The starting design was an 85-residue minibinder that rested two helices against its target, a DUF2577 domain-containing protein from Bacillota.

Target sequence: MANLNESIKKVALAAVNEGEPATFCFGTVTSASPLKIQVQDDQKLLLTKEFLVLTKNVIDYDTEVQITWETELENGPDSHKHEIKGKKKVKILNALKQNDKVVMIKQQGGQKYLVIDKIMG

Starting binder sequence: SKRERRAELLSVMRVVKNLVKQGPGSPLAKLAIRSLRNTVKLYARKGYLSPRETRAAERLVDVLEKSRDPKDYDRAFNAVVAAFQ

Folding the sequences together gives this model.
């Protein structure tokens, strides 16, 4: 009969959810390659990549943007700049660098830190 | 210091606002909103925020959770900035 065990699990889960919930914490990137982040206010806690979950705000990634630009070709007397609209593939360079400061969430009950974004100070 | 804690919270609120804009209603946005709400409550309980600052921050959290319009997020965040001055 699993009903008693399920009741115990529900009570334990509720207790975890009602404990001190996850709050934000800060860190400083001490090395970019390999990635290492020193947790603020805990000199013994240096996070390596296996403890980190990275968001798009802290990695390089490819995307598309819609831009407007003018042609730059001036070959001959009737050349003119023209406005062109279109999608252009770009690489967003958000990867963490040494000395970057970051905001993270420590997942409750786990050992992983979610790196949300850099602090622009 | 109390000033430092307010500045930290303001920075976190800006980060969460931008994160929610990237994916309203996503699991990551929901986690960030929950964490922000808890942090605002903690800071208010510790006396780092006035009642006016607390109300503005709580309003931002509610807007991030309930609205899907990024303009609402920006307006609510600007109200926090005004309250924190």
């Amino acid at each position: 009969m699993a009903n008693l065990n399920e009741s115990i699990k529900k009570v334990a889960l509720a207790a975890v959810n009602e404990g001190e919930p996850a709050t934000f914490c800060f860190g400083t990137v001490t090395s970019a390659s390999p990635l290492k982040i020193q947790v603020q206010d805990d000199q013994k806690l240096l996070l390596t990549k296996e403890f980190l979950v990275l968001t798009k705000n802290v990695i390089d990634y490819d995307t598309e943007v819609q831009i407007t630009w003018e042609t730059e070709l001036e070959n001959g007397p009737d050349s003119h700049k023209h406005e062109i609209k279109g999608k252009k593939k770009v690489k967003i360079l958000n990867a963490l660098k040494q000395n970057d400061k970051v905001v993270m969430i420590k997942q409750q009950g786990g050992q992983k830190y979610l790196v949300i974004d850099k602090i622009m100070g | 210091s109390k000033r430092e804690r307010r500045a930290e919270l303001l920075s976190v609120m800006r980060v969460v606002k931008n994160l929610v804009k990237q994916g309203p209603g996503s699991p990551l946005a929901k986690l960030a909103i929950r964490s922000l709400r808890n942090t605002v409550k903690l800071y208010a309980r510790k006396g780092y925020l006035s009642p006016r600052e607390t109300r503005a921050a709580e309003r931002l959290v509610d807007v991030l959770e309930k609205s899907r319009d990024p303009k609402d997020y920006d307006r609510a965040f600007n109200a926090v900035v005004a309250a924190f001055q």

Along the binder's first helix, Glu8, Val12 and Val16 covered the target's Phe24 and Phe26. Binder Val15 lay against target Ile116 and Asp117, binder Leu19 also met Ile116, and binder Gln22 hydrogen-bonded to target Asn57. From the second helix, Leu28, Leu31 and Ser35 touched the target's Leu114, Ile105 and Phe24, respectively. All structures and binding effects here were computed, and only experiments could confirm them. Each mutant carried one substitution in the parent, meaning the best binder up to that point.

The Leu19→His mutant was predicted to be less able to bind the target than the parent. Leucine had given the first helix a nonpolar contact with Ile116, on a target strand, whereas with histidine the binder could not be placed reliably. A polar ring may have been a poorer partner for isoleucine in this parent.

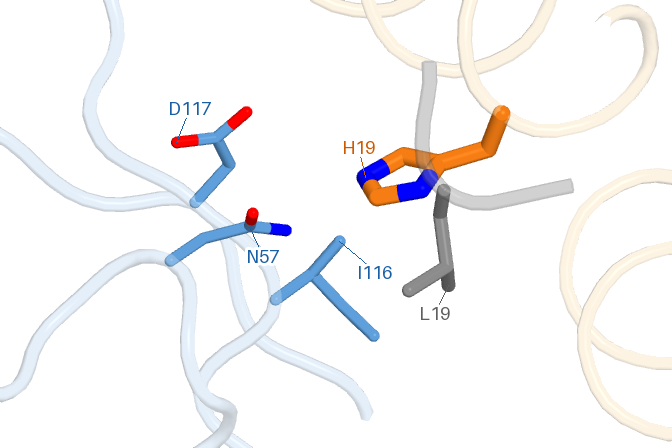
Leu19→His near target Asn57, Ile116 and Asp117, with the old side chain in gray, the new one in orange and the target's residues in blue. The close-ups each come from a single predicted structure, whose polar contacts are dashed; a bond that most other predictions lack is treated as absent in the text.

Once Val16→Leu was introduced, the design became a weaker binder in the prediction. The first-helix valine had rested on target Phe24, and the mutant had no dependable binding arrangement. Both side chains are hydrophobic, so the extra length or different branching of leucine was the likelier difficulty.

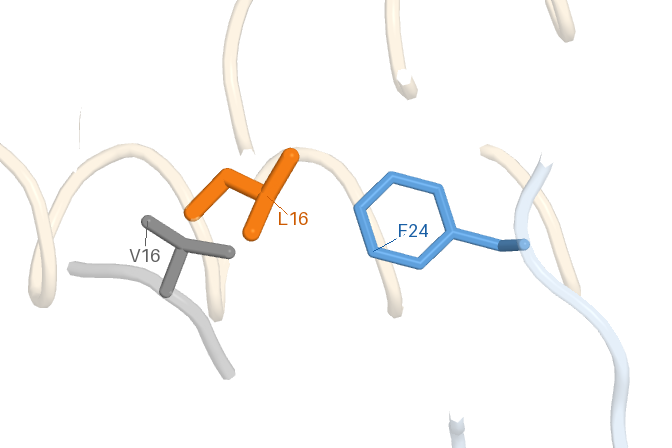
Val16→Leu beside target Phe24.

For the Leu28→Phe mutant, the computed affinity declined. Leucine on the second helix had met target Leu114, but with phenylalanine the position of the binder was uncertain. A broad, rigid ring may have fitted poorly where aliphatic side chains had met.

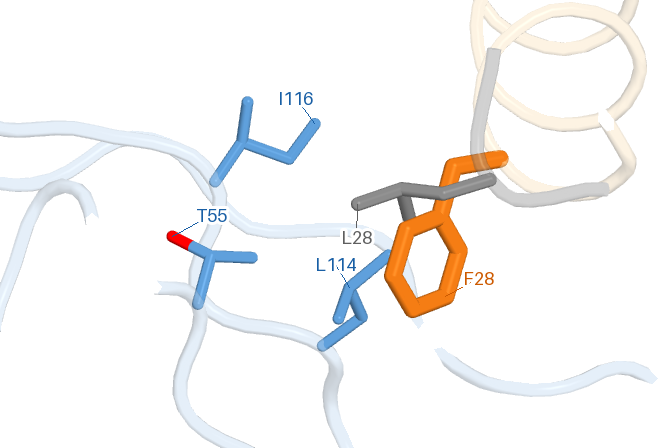
Leu28→Phe with target Thr55, Leu114 and Ile116.

The Val12→Met mutant was expected to bind less strongly than the parent. Valine had sat against the target's Phe24 and Phe26, and no trustworthy complex emerged with methionine. The substitution preserved nonpolar character, which suggested that a short, branched side chain suited these rings better than a long, flexible one.

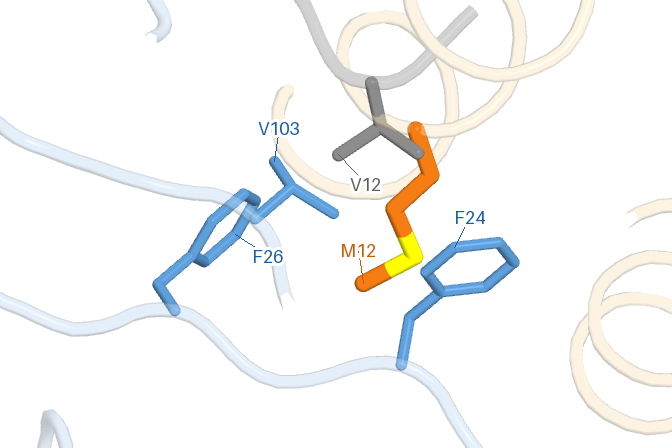
Val12→Met among target Phe24, Phe26 and Val103.

Ser35→Asn was predicted to leave the binder better able to bind the target. Serine on the second helix had reached only target Phe24, while asparagine kept that contact and extended to target Ala22 and Ile105. The larger amide probably filled space between a target loop and strand, as no new hydrogen bond appeared. This mutant became the parent.

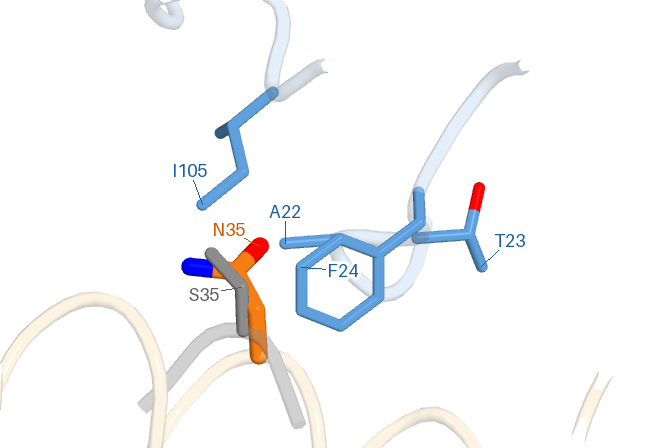
Ser35→Asn with target Ala22, Thr23, Phe24 and Ile105.

With Glu8→Leu in place, the design was modelled as a weaker binder. In the new parent, this first-helix glutamate both leaned on target Phe26 and hydrogen-bonded to target Gln40. Leucine retained the contact with the ring, but its side chain cannot form hydrogen bonds, and that loss plausibly accounted for the decline.

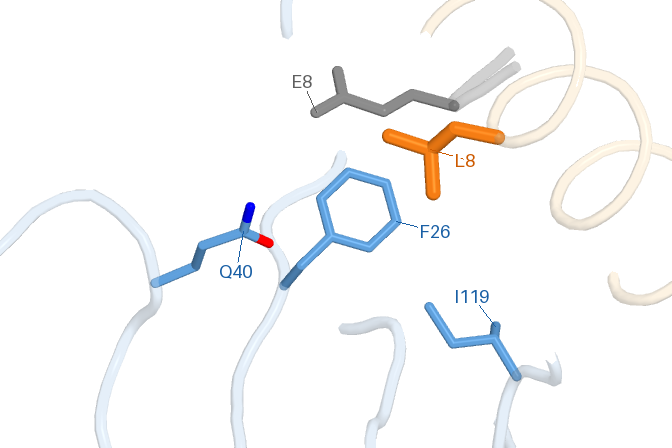
Glu8→Leu near target Phe26, Gln40 and Ile119.

For Glu8→Val, the predicted affinity fell sharply. Where glutamate had engaged the target's Phe26 and Gln40, the mutant gave no reliable placement. Valine lacks both the reach and the polar tip of glutamate, and it favors helices less than leucine does, any of which might have contributed.

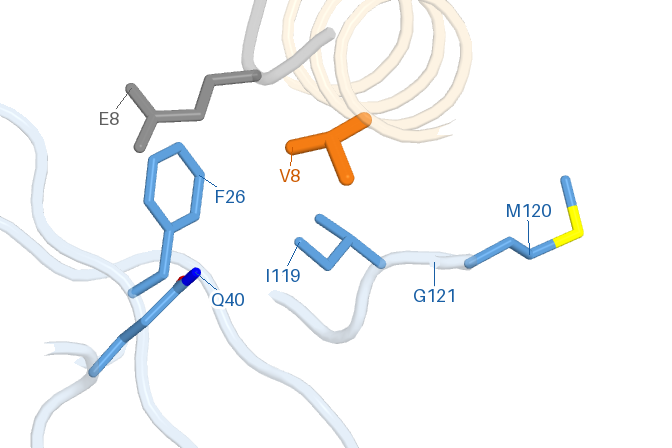
Glu8→Val with target Phe26, Gln40, Ile119, Met120 and Gly121.

The Glu8→Gln mutant was computed to bind more strongly than the parent. Glutamine preserved both the packing against target Phe26 and the hydrogen bond to target Gln40, so a neutral side chain of similar length seemed to suit the site. Elsewhere, binder Ser11 gained a contact with target Ile119 and a hydrogen bond to the backbone of target Met120, and binder Asn35 reached target Thr23, although binder Gln22 lost its bond to target Asn57. Gln8 was carried forward with Asn35.

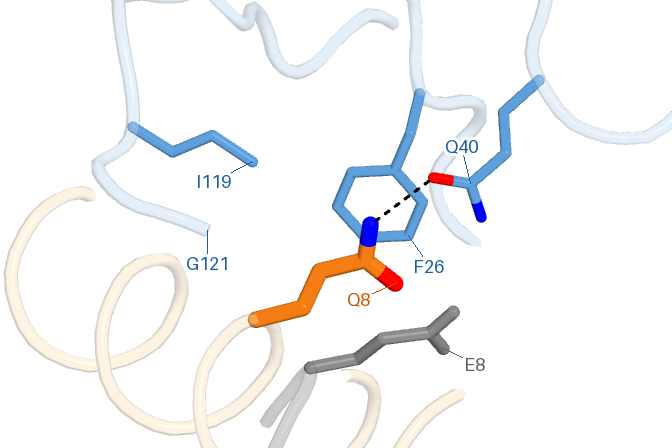
Glu8→Gln near target Phe26, Gln40, Ile119 and Gly121.

Leu19→His, made again in this parent, was predicted to leave the binder about as able to bind as before. Here the leucine had no consistent target contact, while histidine hydrogen-bonded to target Asn57 and touched target Ile116. Those contacts brought no net gain, and leucine was retained. The contrast with the earlier mutant suggested that a substitution's cost can depend on the rest of the interface.

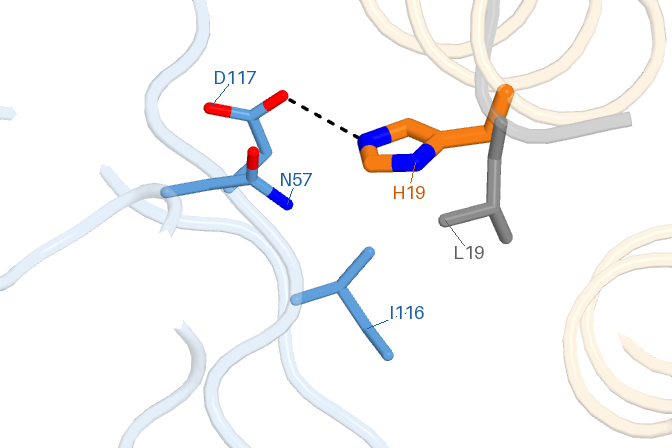
Leu19→His with target Asn57, Ile116 and Asp117.

Once Ala32→Leu was introduced, the design became a much tighter binder in the prediction. Alanine on the second helix had only grazed target Phe24, whereas leucine settled against both Phe24 and target Ile116, probably filling a hydrophobic gap. Binder Leu42 also met target Thr23, while binder Asn35 lost that residue and binder Ser11 lost target Ile119. Leu32 joined Gln8 and Asn35 in the parent.

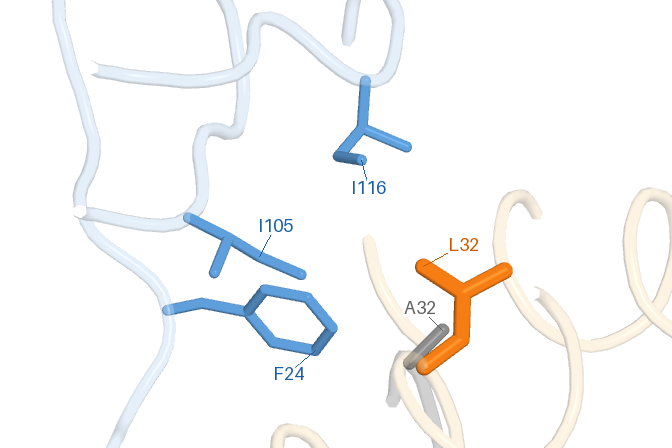
Ala32→Leu among target Phe24, Ile105 and Ile116.

For the Thr39→Phe mutant, the computed affinity declined steeply. This second-helix threonine had hydrogen-bonded to the backbone of target Phe24. Phenylalanine instead lay against the target's Phe24 and Phe26 and made a backbone hydrogen bond with target Thr23. Binder Asn38 lost its packing against target Pro21 and Ala22, and binder Val12 lost target Ile119. The added aromatic contact apparently could not repay the loss of the hydroxyl and the surrounding fit.

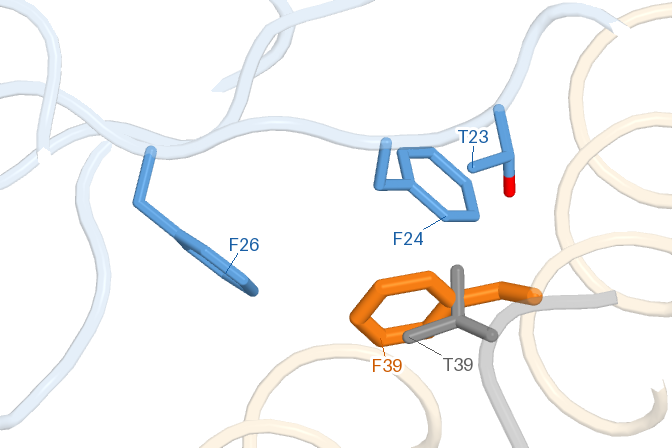
Thr39→Phe beside target Thr23, Phe24 and Phe26.

The Leu36→Val mutant was expected to bind far less strongly than the parent. Either side chain reached target Phe24 from the second helix, but in the mutant binder Val12 parted from target Ile119 and binder Leu42 from target Thr23. The shorter valine, branched close to the backbone, may have changed how the helices sat.

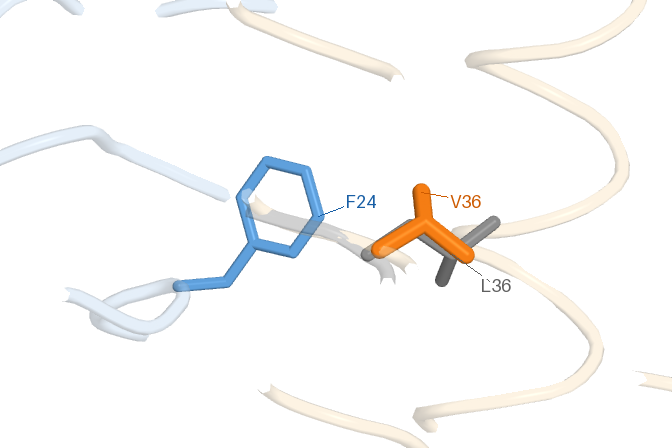
Leu36→Val next to target Phe24.

Val12→Tyr was predicted to leave the binder much less able to bind the target. In this parent, valine nestled among the target's Phe24, Phe26, Val103 and Ile119. Tyrosine kept only Phe24 and Val103, and the binder shifted, presumably to accommodate the ring. Binder Thr39 gained packing against target Phe24, but the salt bridge from binder Arg5 to target Asp41 disappeared, as did the hydrogen bonds from binder Gln8 and Ser11 to target Gln40 and Met120.

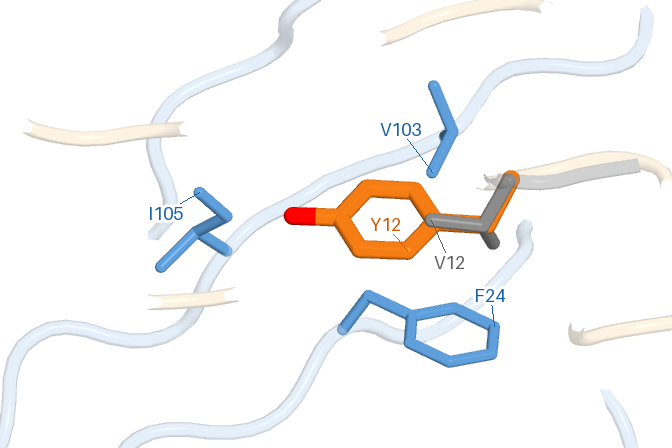
Val12→Tyr with target Phe24, Val103 and Ile105, the parent overlaid on the mutant's pose.

With Leu31→Phe in place, the design was modelled as a far weaker binder. Both side chains met Ile105 on a target strand, but the rest of the second helix gave up contacts: Leu32 with target Ile116, Asn35 with target Ile105, and Asn38 its packing against target Ala22. The bulkier ring may have held its neighbors away from the surface.

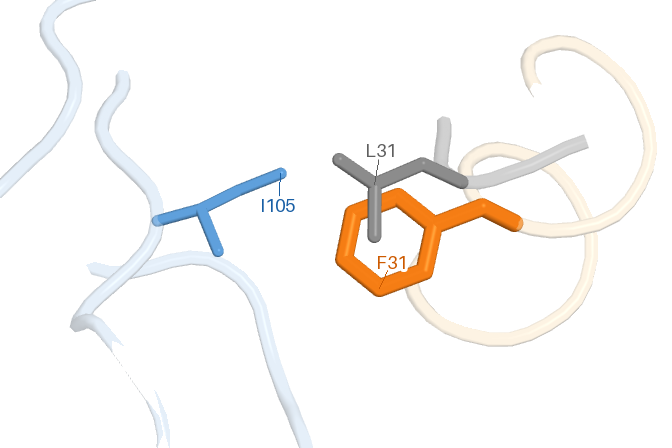
Leu31→Phe beside target Ile105.

For Val15→Phe, the predicted affinity dropped greatly. The first-helix valine had lain against Asp117 on a target strand, and the mutant could not be positioned with any certainty. Too little room for an aromatic ring was a possible cause, though there was no dependable structure to support it.

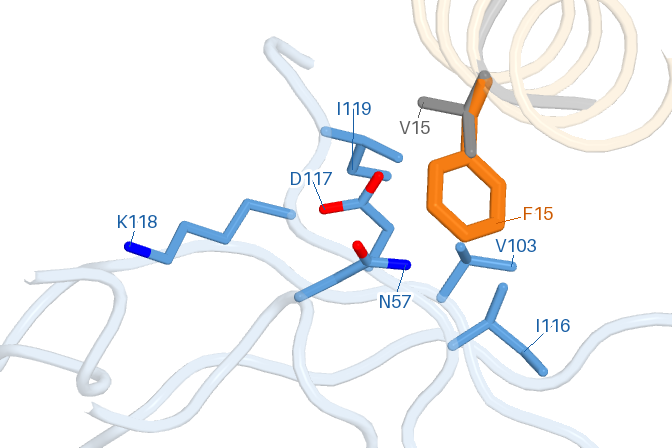
Val15→Phe overlaid on the parent's pose, with target Asn57, Val103, Ile116, Asp117, Lys118 and Ile119.

The Leu19→Ser mutant was computed to bind much less strongly than the parent. Leucine had only brushed the target's Asn57 and Ile116, and serine made no lasting contact. Binder Ser11 regained target Ile119, while binder Leu42 lost target Thr23. These small changes did not explain so large an effect.

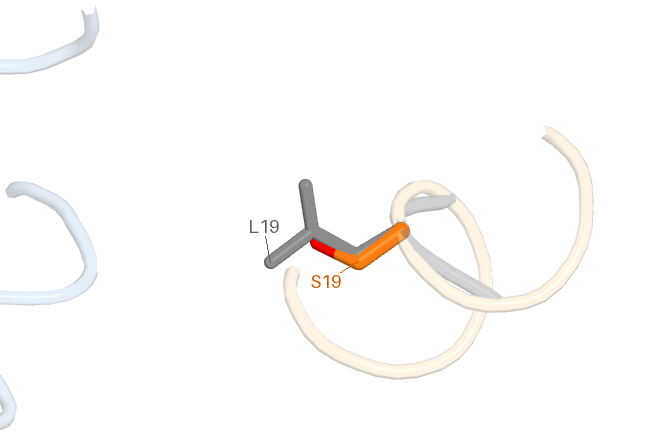
Leu19→Ser with the parent overlaid on the mutant's pose and no target residue near enough to draw.

Val12→Leu was predicted to leave the binder far less able to bind the target. Leucine kept valine's contacts with the target's Phe24, Phe26 and Val103 but not Ile119. Binder Leu36 also lost target Phe24, and binder Leu42 lost target Thr23. Taken with methionine and tyrosine, this suggested a site with little room for anything larger than valine.

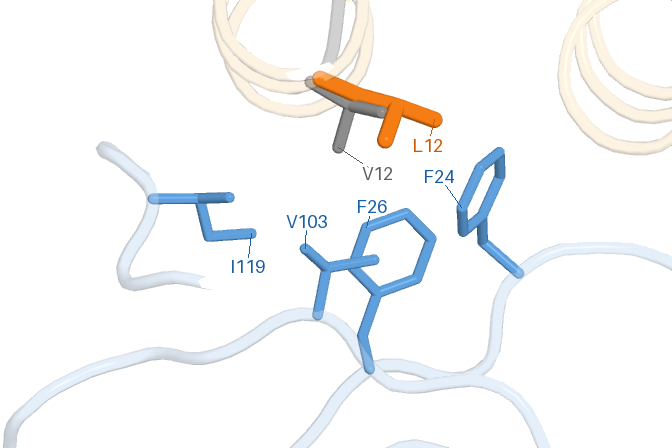
Val12→Leu among target Phe24, Phe26, Val103 and Ile119.

The best design of the series combined Glu8→Gln, Ala32→Leu and Ser35→Asn. It was predicted to bind far better than the starting design, and its interface was modelled with confidence.

Final binder sequence: SKRERRAQLLSVMRVVKNLVKQGPGSPLAKLLIRNLRNTVKLYARKGYLSPRETRAAERLVDVLEKSRDPKDYDRAFNAVVAAFQ

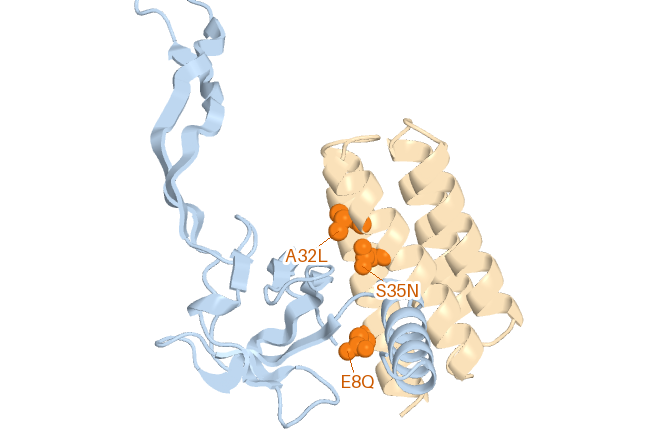
The whole final complex, with the target in pale blue, the binder in pale orange and the substituted binder side chains Gln8, Leu32 and Asn35 as orange spheres.

The predictions favored a binder that enclosed target Phe24 and the nearby hydrophobic strand residues with closely fitted aliphatic side chains. On the binder, that meant compact valines at positions 12 and 16 and leucines at 31, 32 and 36, with another valine at 15 against target Asp117. Enlargement helped where small residues had apparently left space, with binder Leu32 bridging the target's Phe24 and Ile116, and binder Asn35 spanning its Ala22, Phe24 and Ile105.

Around that center, the predictions favored polar side chains with specific partners: glutamine at binder position 8 for target Gln40, and threonine at 39 for the backbone of target Phe24. Binder Arg5 paired with target Asp41, binder Ser11 and Asn38 bonded to the target backbone at Met120 and Ala22, and binder Leu42 rested on target Thr23, though none of these positions was varied.

The predictions disfavored aromatic rings at binder positions 12, 15, 28, 31 and 39, longer side chains at 12 and 16, valine at 36, and leucine or valine at 8. Position 19 tolerated histidine in only one of the two parents tried, and serine there was predicted to be very costly even though the leucine it replaced scarcely reached the target.